# Side-chain substitutions in a nanobody designed against ribosomal protein bS20

The target is bS20 from Verrucomicrobiota, an RNA-binding protein of the small ribosomal subunit.

Target sequence: MPNTKSAERRMRNSERKRLRNRRVKSRLRSLKKKFLALVAAGKKDDAANALRDVTAALDKAAKTGVVHKATANRAKSRLALRLNQIA

Starting nanobody sequence: QVQLVESGGALVQPGGSLRLSCAASGFGSGIYNLRWYRQAPGKEREWVAYIDSLFDFKSYEDSVKGRFTISRDDARNTVYLQMNSLKPEDTAVYYCAKAVKRPGGPPTLSWGQGTQVTVSS

A model of the two together, with the target as the first chain:
């Protein structure tokens, strides 16, 4: 019969990965909201700094498999458009 | 030609409510992000609210938080401003605005003509 300790380790590893992915996604949402708040306020220089932070977090999330690369690329493109729309 | 048309402005008593509409045309695939501004007599235009429905994001100037709600109707390509608990200091011409990019220049705001809101006892 298969080793039940091996199955238990796989379950623990899956839970740790799920929790990490949830934390990464929560940080992405927070960074996006910070950026969009600066866009709304018309603070272009501050928004540009925030865009670098969210872009780096999206790139890392794609590299580590937390989000699909195509999803991260689409989000980066859409966010960059918002920066370019600050008058 | 991009066009924005505000409507819904009226005279109301303090504590009253109004819903403003901003109908948009000339924007290809529709409007997903837009701002409301207001201008009181003798003052500069000030930002009031922002919506970006693609990111499920709304933001408000501090003095209107909890009283005003910005929203969008996809089917009508229209953005609304629901204004509750109105105060005399909310008296202003209300404008909706969207950034447009001109070839070879910086982005500028395209404005509607405005709708008058008057809150008076």
């Amino acid at each position: 019969m298969p080793n039940t300790k091996s199955a238990e380790r796989r379950m623990r590893n899956s839970e740790r990965k799920r929790l990490r992915n949830r934390r990464v996604k929560s940080r992405l949402r927070s960074l996006k909201k910070k950026f969009l708040a600066l866009v709304a306020a018309g603070k272009k220089d501050d928004a540009a700094n925030a865009l670098r932070d969210v872009t780096a977090a999206l790139d890392k999330a794609a590299k580590t498999g937390v989000v699909h690369k195509a999803t991260a690329n689409r989000a980066k493109s859409r966010l960059a458009l918002r920066l370019n729309q600050i008058a | 030609q991009v066009q924005l048309v505000e409507s819904g402005g009226a005279l109301v008593q303090p504590g009253g409510s109004l819903r403003l509409s901003c109908a948009a045309s000339g924007f290809g695939s529709g409007i997903y992000n837009l701002r409301w501004y207001r201008q009181a007599p003798g003052k500069e235009r000030e930002w009031v609210a922002y919506i970006d429905s693609l990111f499920d994001f709304k933001s408000y100037e501090d003095s209107v938080k909890g009283r005003f709600t910005i929203s969008r109707d996809d089917a009508r390509n229209t953005v609304y401003l629901q204004m509750n608990s109105l105060k005399p200091e909310d008296t202003a011409v209300y404008y909706c605005a969207k950034a447009v990019k001109r070839p070879g220049g910086p982005p500028t705001l395209s404005w509607g003509q405005g709708t008058q809101v008057t809150v008076s006892s």

The site is mostly helical. One target segment presents K33, L36, A37, V39, A40 and A41, a largely nonpolar surface. Another presents R74, A75, R78, L79, R82, N84 and Q85, followed by I86 and A87 in a terminal loop. Numbering is sequential along each chain and follows no antibody scheme.

Structures and outcomes alike come from prediction, so the effects on binding are plausible estimates rather than measurements. Each candidate carries substitutions in the nanobody and is compared with the current lead, initially the starting design.

## P107->G

P107->G in CDR3 is expected to leave affinity about the same. The proline rests against target Q85, whereas glycine makes no lasting contact, which suggests that this packing contributes little. The starting design remains the current lead.

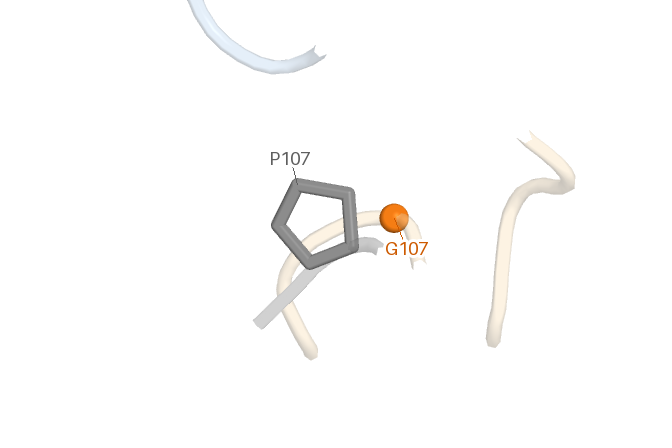
P107->G, with the old side chain in gray and the new residue in orange; target residues, blue in the close-ups, are too distant to appear here. The close-ups each come from a single predicted structure, whose polar contacts are dashed; the text follows the consensus of the predictions, so the two can differ.

## D52->Q

D52->Q in CDR2 brings a large predicted loss. The aspartate forms a salt bridge with target R82, and with glutamine the nanobody cannot be placed reliably. A longer, neutral amide probably cannot replace that charge pairing.

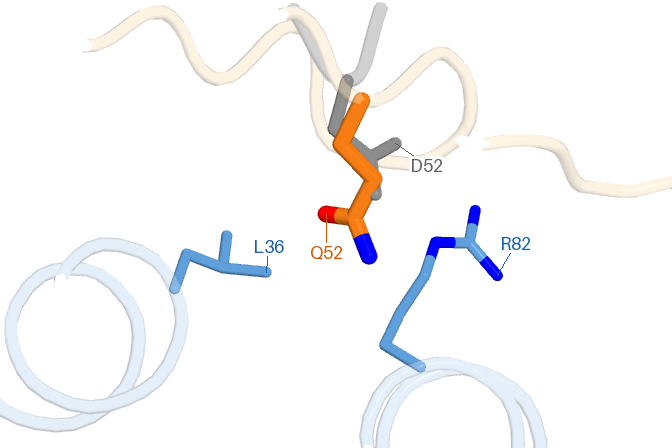
D52->Q overlaid on the earlier pose, beside target L36 and R82.

## L54->F and F57->W

Together, L54->F and F57->W are expected to reduce affinity sharply. In the current lead's CDR2, L54 grazes target R82 and F57 lies against target K33, L36 and A37. The candidate has no dependable binding pose; added bulk at either position could be responsible.

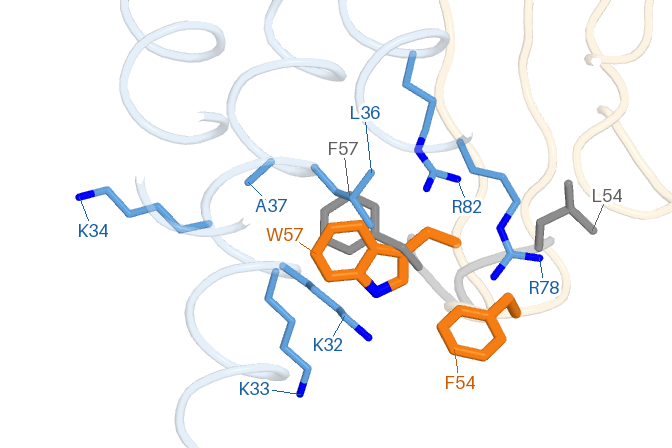
L54->F and F57->W near target K33, L36, A37, R78 and R82.

## D52->P

A large predicted loss follows D52->P. The salt bridge to target R82 is no longer possible, and the complex becomes uncertain. Proline may also distort CDR2, but the missing carboxylate is the simplest explanation that covers glutamine too.

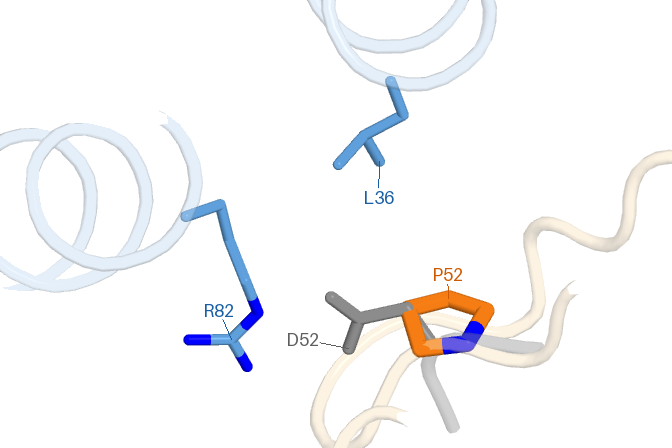
D52->P superimposed on the earlier pose, with target L36 and R82.

## Y32->S and L54->D

The pair Y32->S and L54->D is expected to enhance affinity. Where leucine only brushes target R82, D54 forms a salt bridge with it and a backbone hydrogen bond to target R78. In CDR1, S32 lightly touches target R82, whereas the tyrosine has no stable contact; neighbouring N33 loses its hydrogen bond to target Q85.

An acid suits this arginine-rich surface, although the two contributions are not separated. Both substitutions enter the current lead.

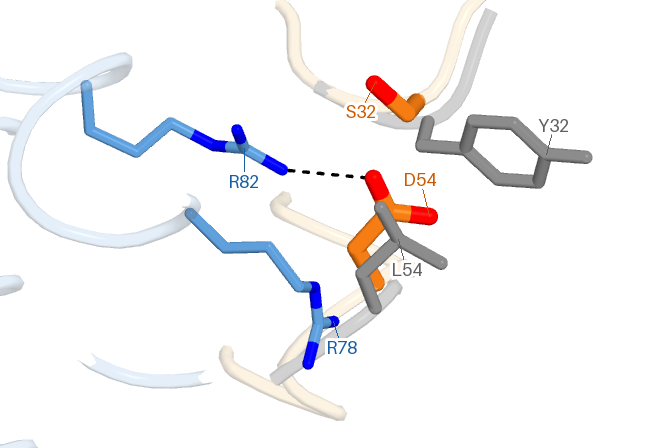
Y32->S and L54->D beside target R78 and R82.

## S32->D and N33->G

Combining S32->D with N33->G gives a predicted loss. The contacts of these CDR1 residues stay marginal: D32 skims target Q85 as well as R82, while G33 retains only the asparagine's light touch on target Q85. The added acid forms no salt bridge, and glycine may loosen the loop.

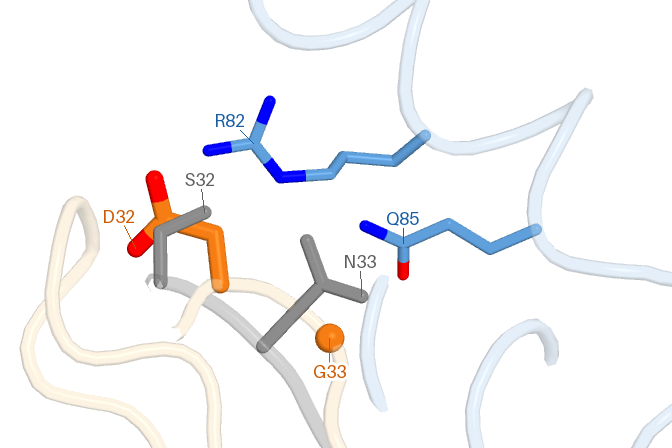
S32->D and N33->G near target R82 and Q85.

## Y50->L and P107->Y

Y50->L with P107->Y is expected to reduce affinity. In CDR2, leucine preserves the tyrosine's contact with target A40. Y107 reaches beyond target Q85 to L81 and N84, but binder R35 loses its hydrogen bond to the backbone of target V39. The wider CDR3 contact apparently fails to offset the costs of the pair.

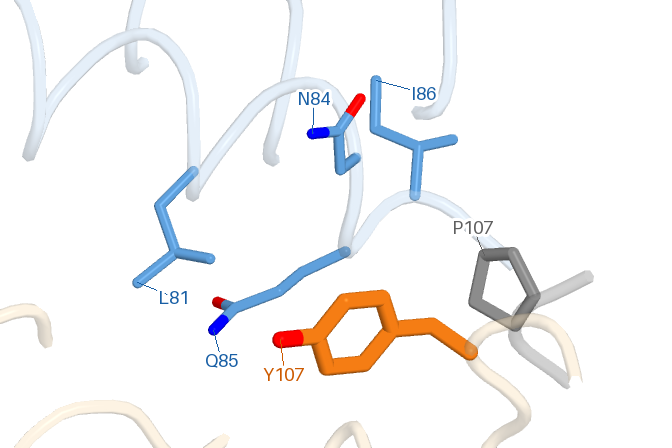
P107->Y with target L81, N84, Q85 and I86.

## F57->W and P107->G

The predicted loss from F57->W with P107->G is large. The original residues meet target K33, L36 and A37, and target Q85, respectively, but the candidate finds no convincing placement. Because P107->G alone is neutral in the starting design, tryptophan is the likelier cause.

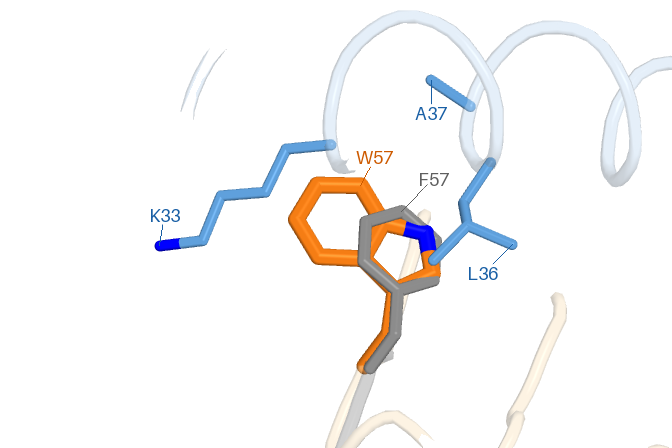
F57->W beside target K33, L36 and A37.

## L109->N

L109->N in CDR3 yields a predicted gain. Leucine and asparagine each make only glancing contact with target A87, so the contacts do not explain the result. The substitution is carried forward.

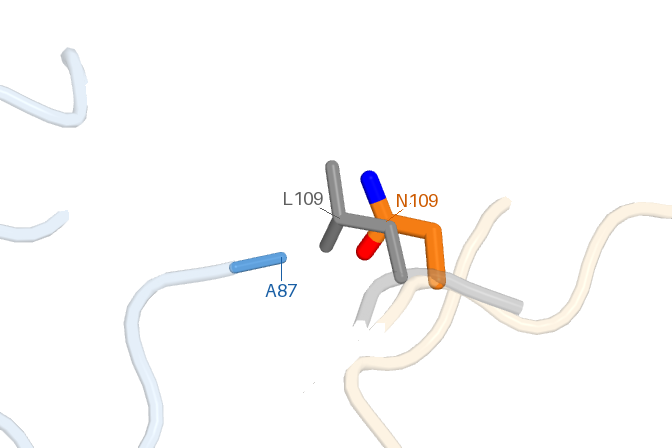
L109->N near target A87.

## R35->W and D54->E

R35->W together with D54->E is expected to enhance affinity. In CDR1, R35 hydrogen-bonds to the backbone of target V39 and A40. Tryptophan keeps the bond to A40 and lies against target V39, A40, Q85 and I86, spanning both segments of the site. Its indole offers a broad nonpolar face alongside a hydrogen-bond donor.

Glutamate, one methylene longer than aspartate, gives up the backbone bond to target R78 but packs against that residue and forms salt bridges with target R74, R78 and R82. Binder N33 and K98 also gain packing against target R82 and Q85, respectively. Either substitution could account for the gain, and both join the current lead.

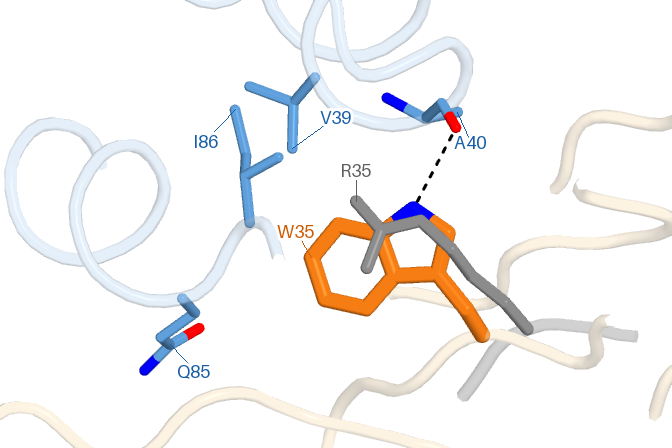
R35->W among target V39, A40, Q85 and I86.

## S59->Y

Predicted affinity is essentially unchanged by S59->Y in CDR2. Serine scarcely reaches target A40, while tyrosine covers target A37 and A40, and binder A99 gains contact with target A87. This extra packing seems to bring no net benefit, and S59 is retained.

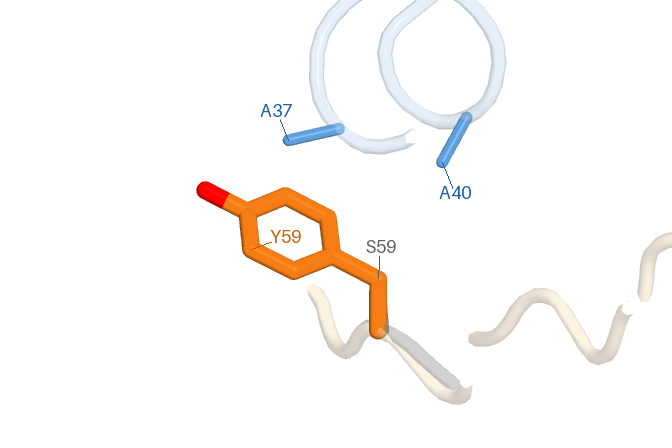
S59->Y beside target A37 and A40.

## F55->Y and F57->Q

F55->Y and F57->Q are jointly expected to reduce affinity greatly. F55 sits against target L36, R78, L79 and R82, and F57 against target K33, L36 and A37. No reliable complex emerges after their replacement, plausibly because a hydroxyl and an amide are costly to bury around these leucines.

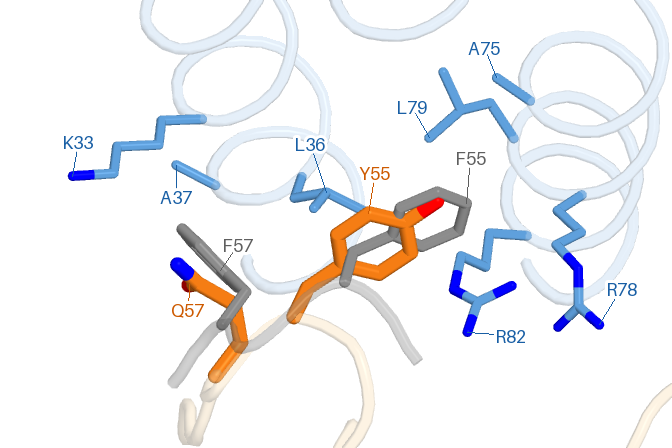
F55->Y and F57->Q with target K33, L36, A37, R78, L79 and R82.

## W35->Y and S59->R

A predicted loss accompanies W35->Y with S59->R. Y35 hydrogen-bonds to the backbone of target V39 and contacts A40, but lacks the tryptophan's reach to target Q85 and I86. Binder W47 loses its packing against target A40 and A41, as does binder K98 against target Q85. Closer contact between R59 and target A40, and a new hydrogen bond from binder S32 to target R82, apparently do not compensate.

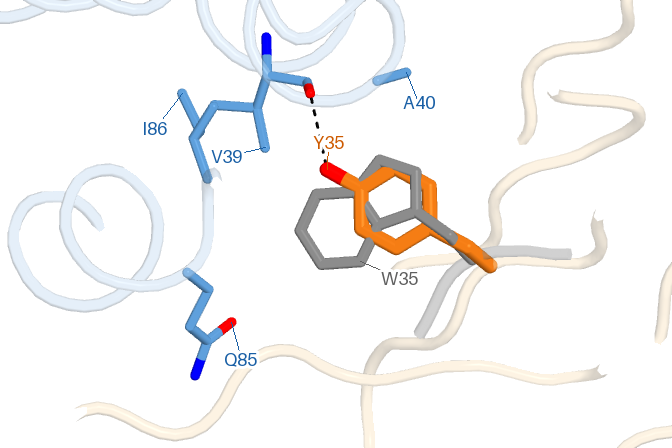
W35->Y near target V39, A40, Q85 and I86.

## N33->Y and F55->L

The candidate with N33->Y and F55->L is expected to have reduced affinity. Y33 contacts target R82 and Q85 without the asparagine's hydrogen bond, and L55 lacks the phenylalanine's contact with target L79. Binder P107 settles against target Q85, I86 and A87, while binder W35 and K98 lose packing there. Either the local losses or this rearrangement may be responsible.

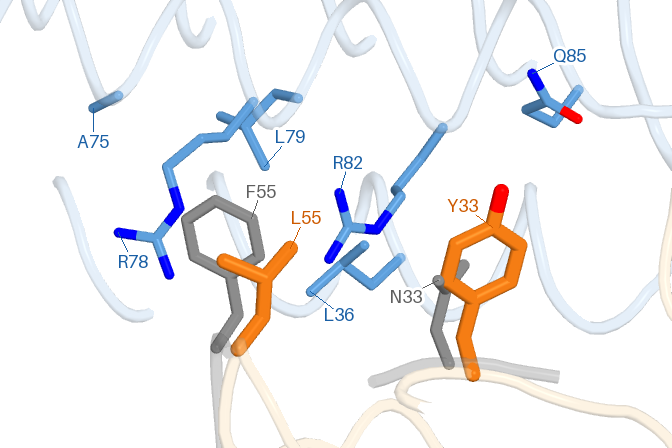
N33->Y and F55->L among target L36, R78, L79, R82 and Q85.

## F57->W and A99->Y

Pairing F57->W with A99->Y produces a large predicted loss. In the current lead, F57 covers the patch around target L36, and A99 in CDR3 packs against target Q85, their backbones sharing a hydrogen bond. As with every W57 candidate, the pose is unresolved, suggesting that indole fits poorly there, though Y99 may also interfere.

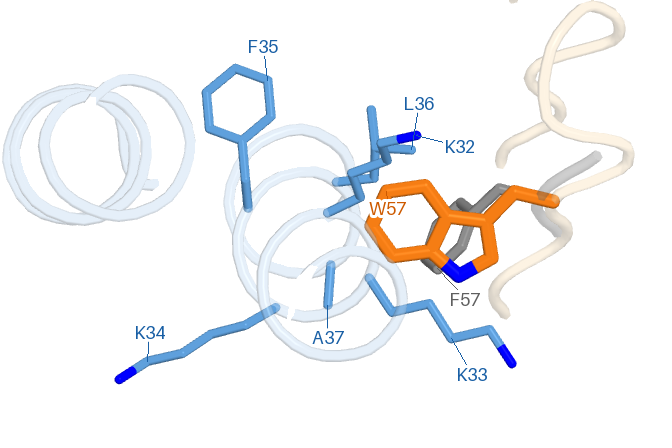
F57->W overlaid on the earlier pose, along target residues K32 to A37.

## E54->K and F57->I

E54->K with F57->I is expected to reduce affinity severely. Lysine puts positive charge where glutamate pairs with target R74, R78 and R82, and isoleucine removes the flat ring lying against target K33, L36 and A37. Repulsion and poorer packing are both plausible, but there is no trustworthy pose to inspect.

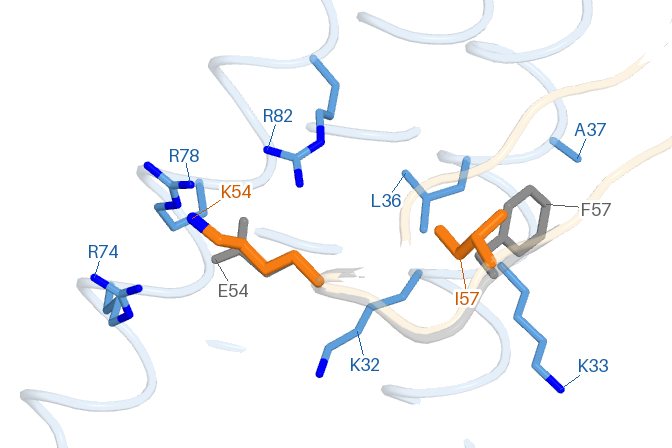
E54->K and F57->I on the earlier pose, with target K33, L36, A37, R74, R78 and R82.

## A99->G

A99->G makes no appreciable difference to predicted affinity. The alanine's packing and backbone hydrogen bond with target Q85 dwindle to a faint contact. Binder W35 also loses target I86, and binder W47 loses target A41. These contacts appear dispensable here, although the current lead keeps A99.

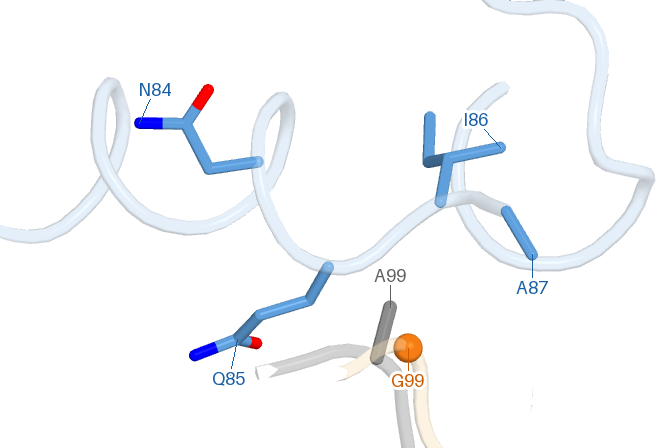
A99->G beside target N84, Q85, I86 and A87.

## N33->L and E54->K

For N33->L with E54->K, the predicted loss is large. L33 contacts target R82 and Q85, but its side chain cannot hydrogen-bond. K54 makes only a backbone hydrogen bond to target R78, with all the glutamate's salt bridges gone. Binder D52 gains packing against target R82, while binder W35 and K98 lose it against target I86 and Q85, respectively. Charge reversal is a likely cause in both K54 candidates, though neither isolates it.

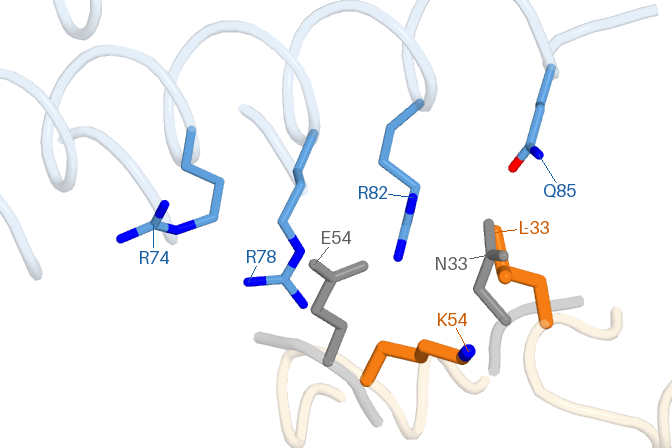
N33->L and E54->K near target R74, R78, R82 and Q85.

## Y50->M and F55->L

Y50->M combined with F55->L is expected to reduce affinity steeply. The original rings contact target A40 and the patch around target L36 and L79, respectively; without them, the binding mode is uncertain. Flexible aliphatic chains may cover these surfaces less well, but their separate effects are unknown.

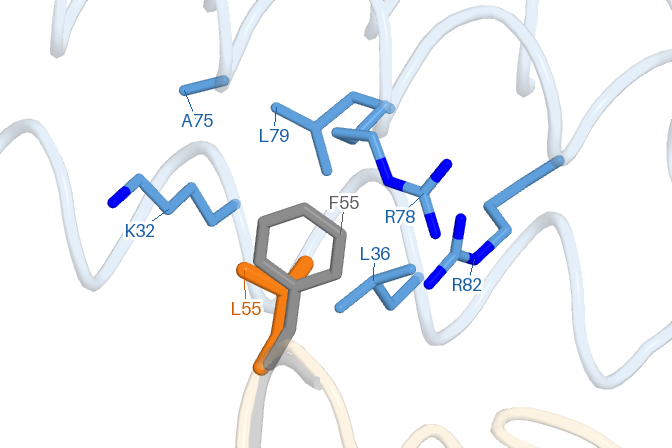
F55->L superimposed on the earlier pose, with target L36, R78, L79 and R82.

## The resulting design and what the target favors

The best design overall is the candidate that introduces R35->W and D54->E. Relative to the start, it carries Y32->S, R35->W, L54->E and L109->N, with a large predicted gain in affinity and a confidently modelled interface.

Final nanobody sequence: QVQLVESGGALVQPGGSLRLSCAASGFGSGISNLWWYRQAPGKEREWVAYIDSEFDFKSYEDSVKGRFTISRDDARNTVYLQMNSLKPEDTAVYYCAKAVKRPGGPPTNSWGQGTQVTVSS

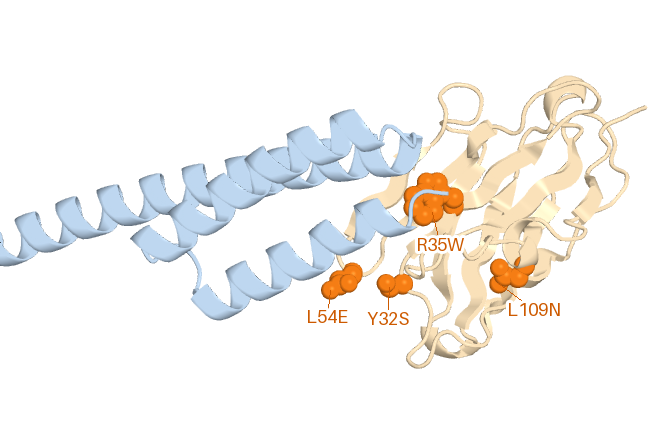
The final complex, with the target in pale blue, the nanobody in pale orange and side chains that differ from the start as orange spheres.

The predictions favor a CDR2 that combines acids with nonpolar rings. D52 pairs with target R82, and E54 with target R74, R78 and R82, while F55 and F57 cover the surface around target L36. Binder W35 links the two segments of the site, Y50 and framework W47 flank target A40, and N33 hydrogen-bonds to target Q85. Asparagine is preferred to leucine at binder position 109 for no evident structural reason, whereas positions 59, 99 and 107 each tolerate the single substitution tried.

The predictions disfavor removing the acid at binder position 52. On the evidence of paired substitutions, they also disfavor lysine at 54 and replacing either phenylalanine, even with another aromatic residue. Extra peripheral contact alone offers little; the favored binder presents carboxylates to the target's arginines and well-fitted rings to its nonpolar helical surface.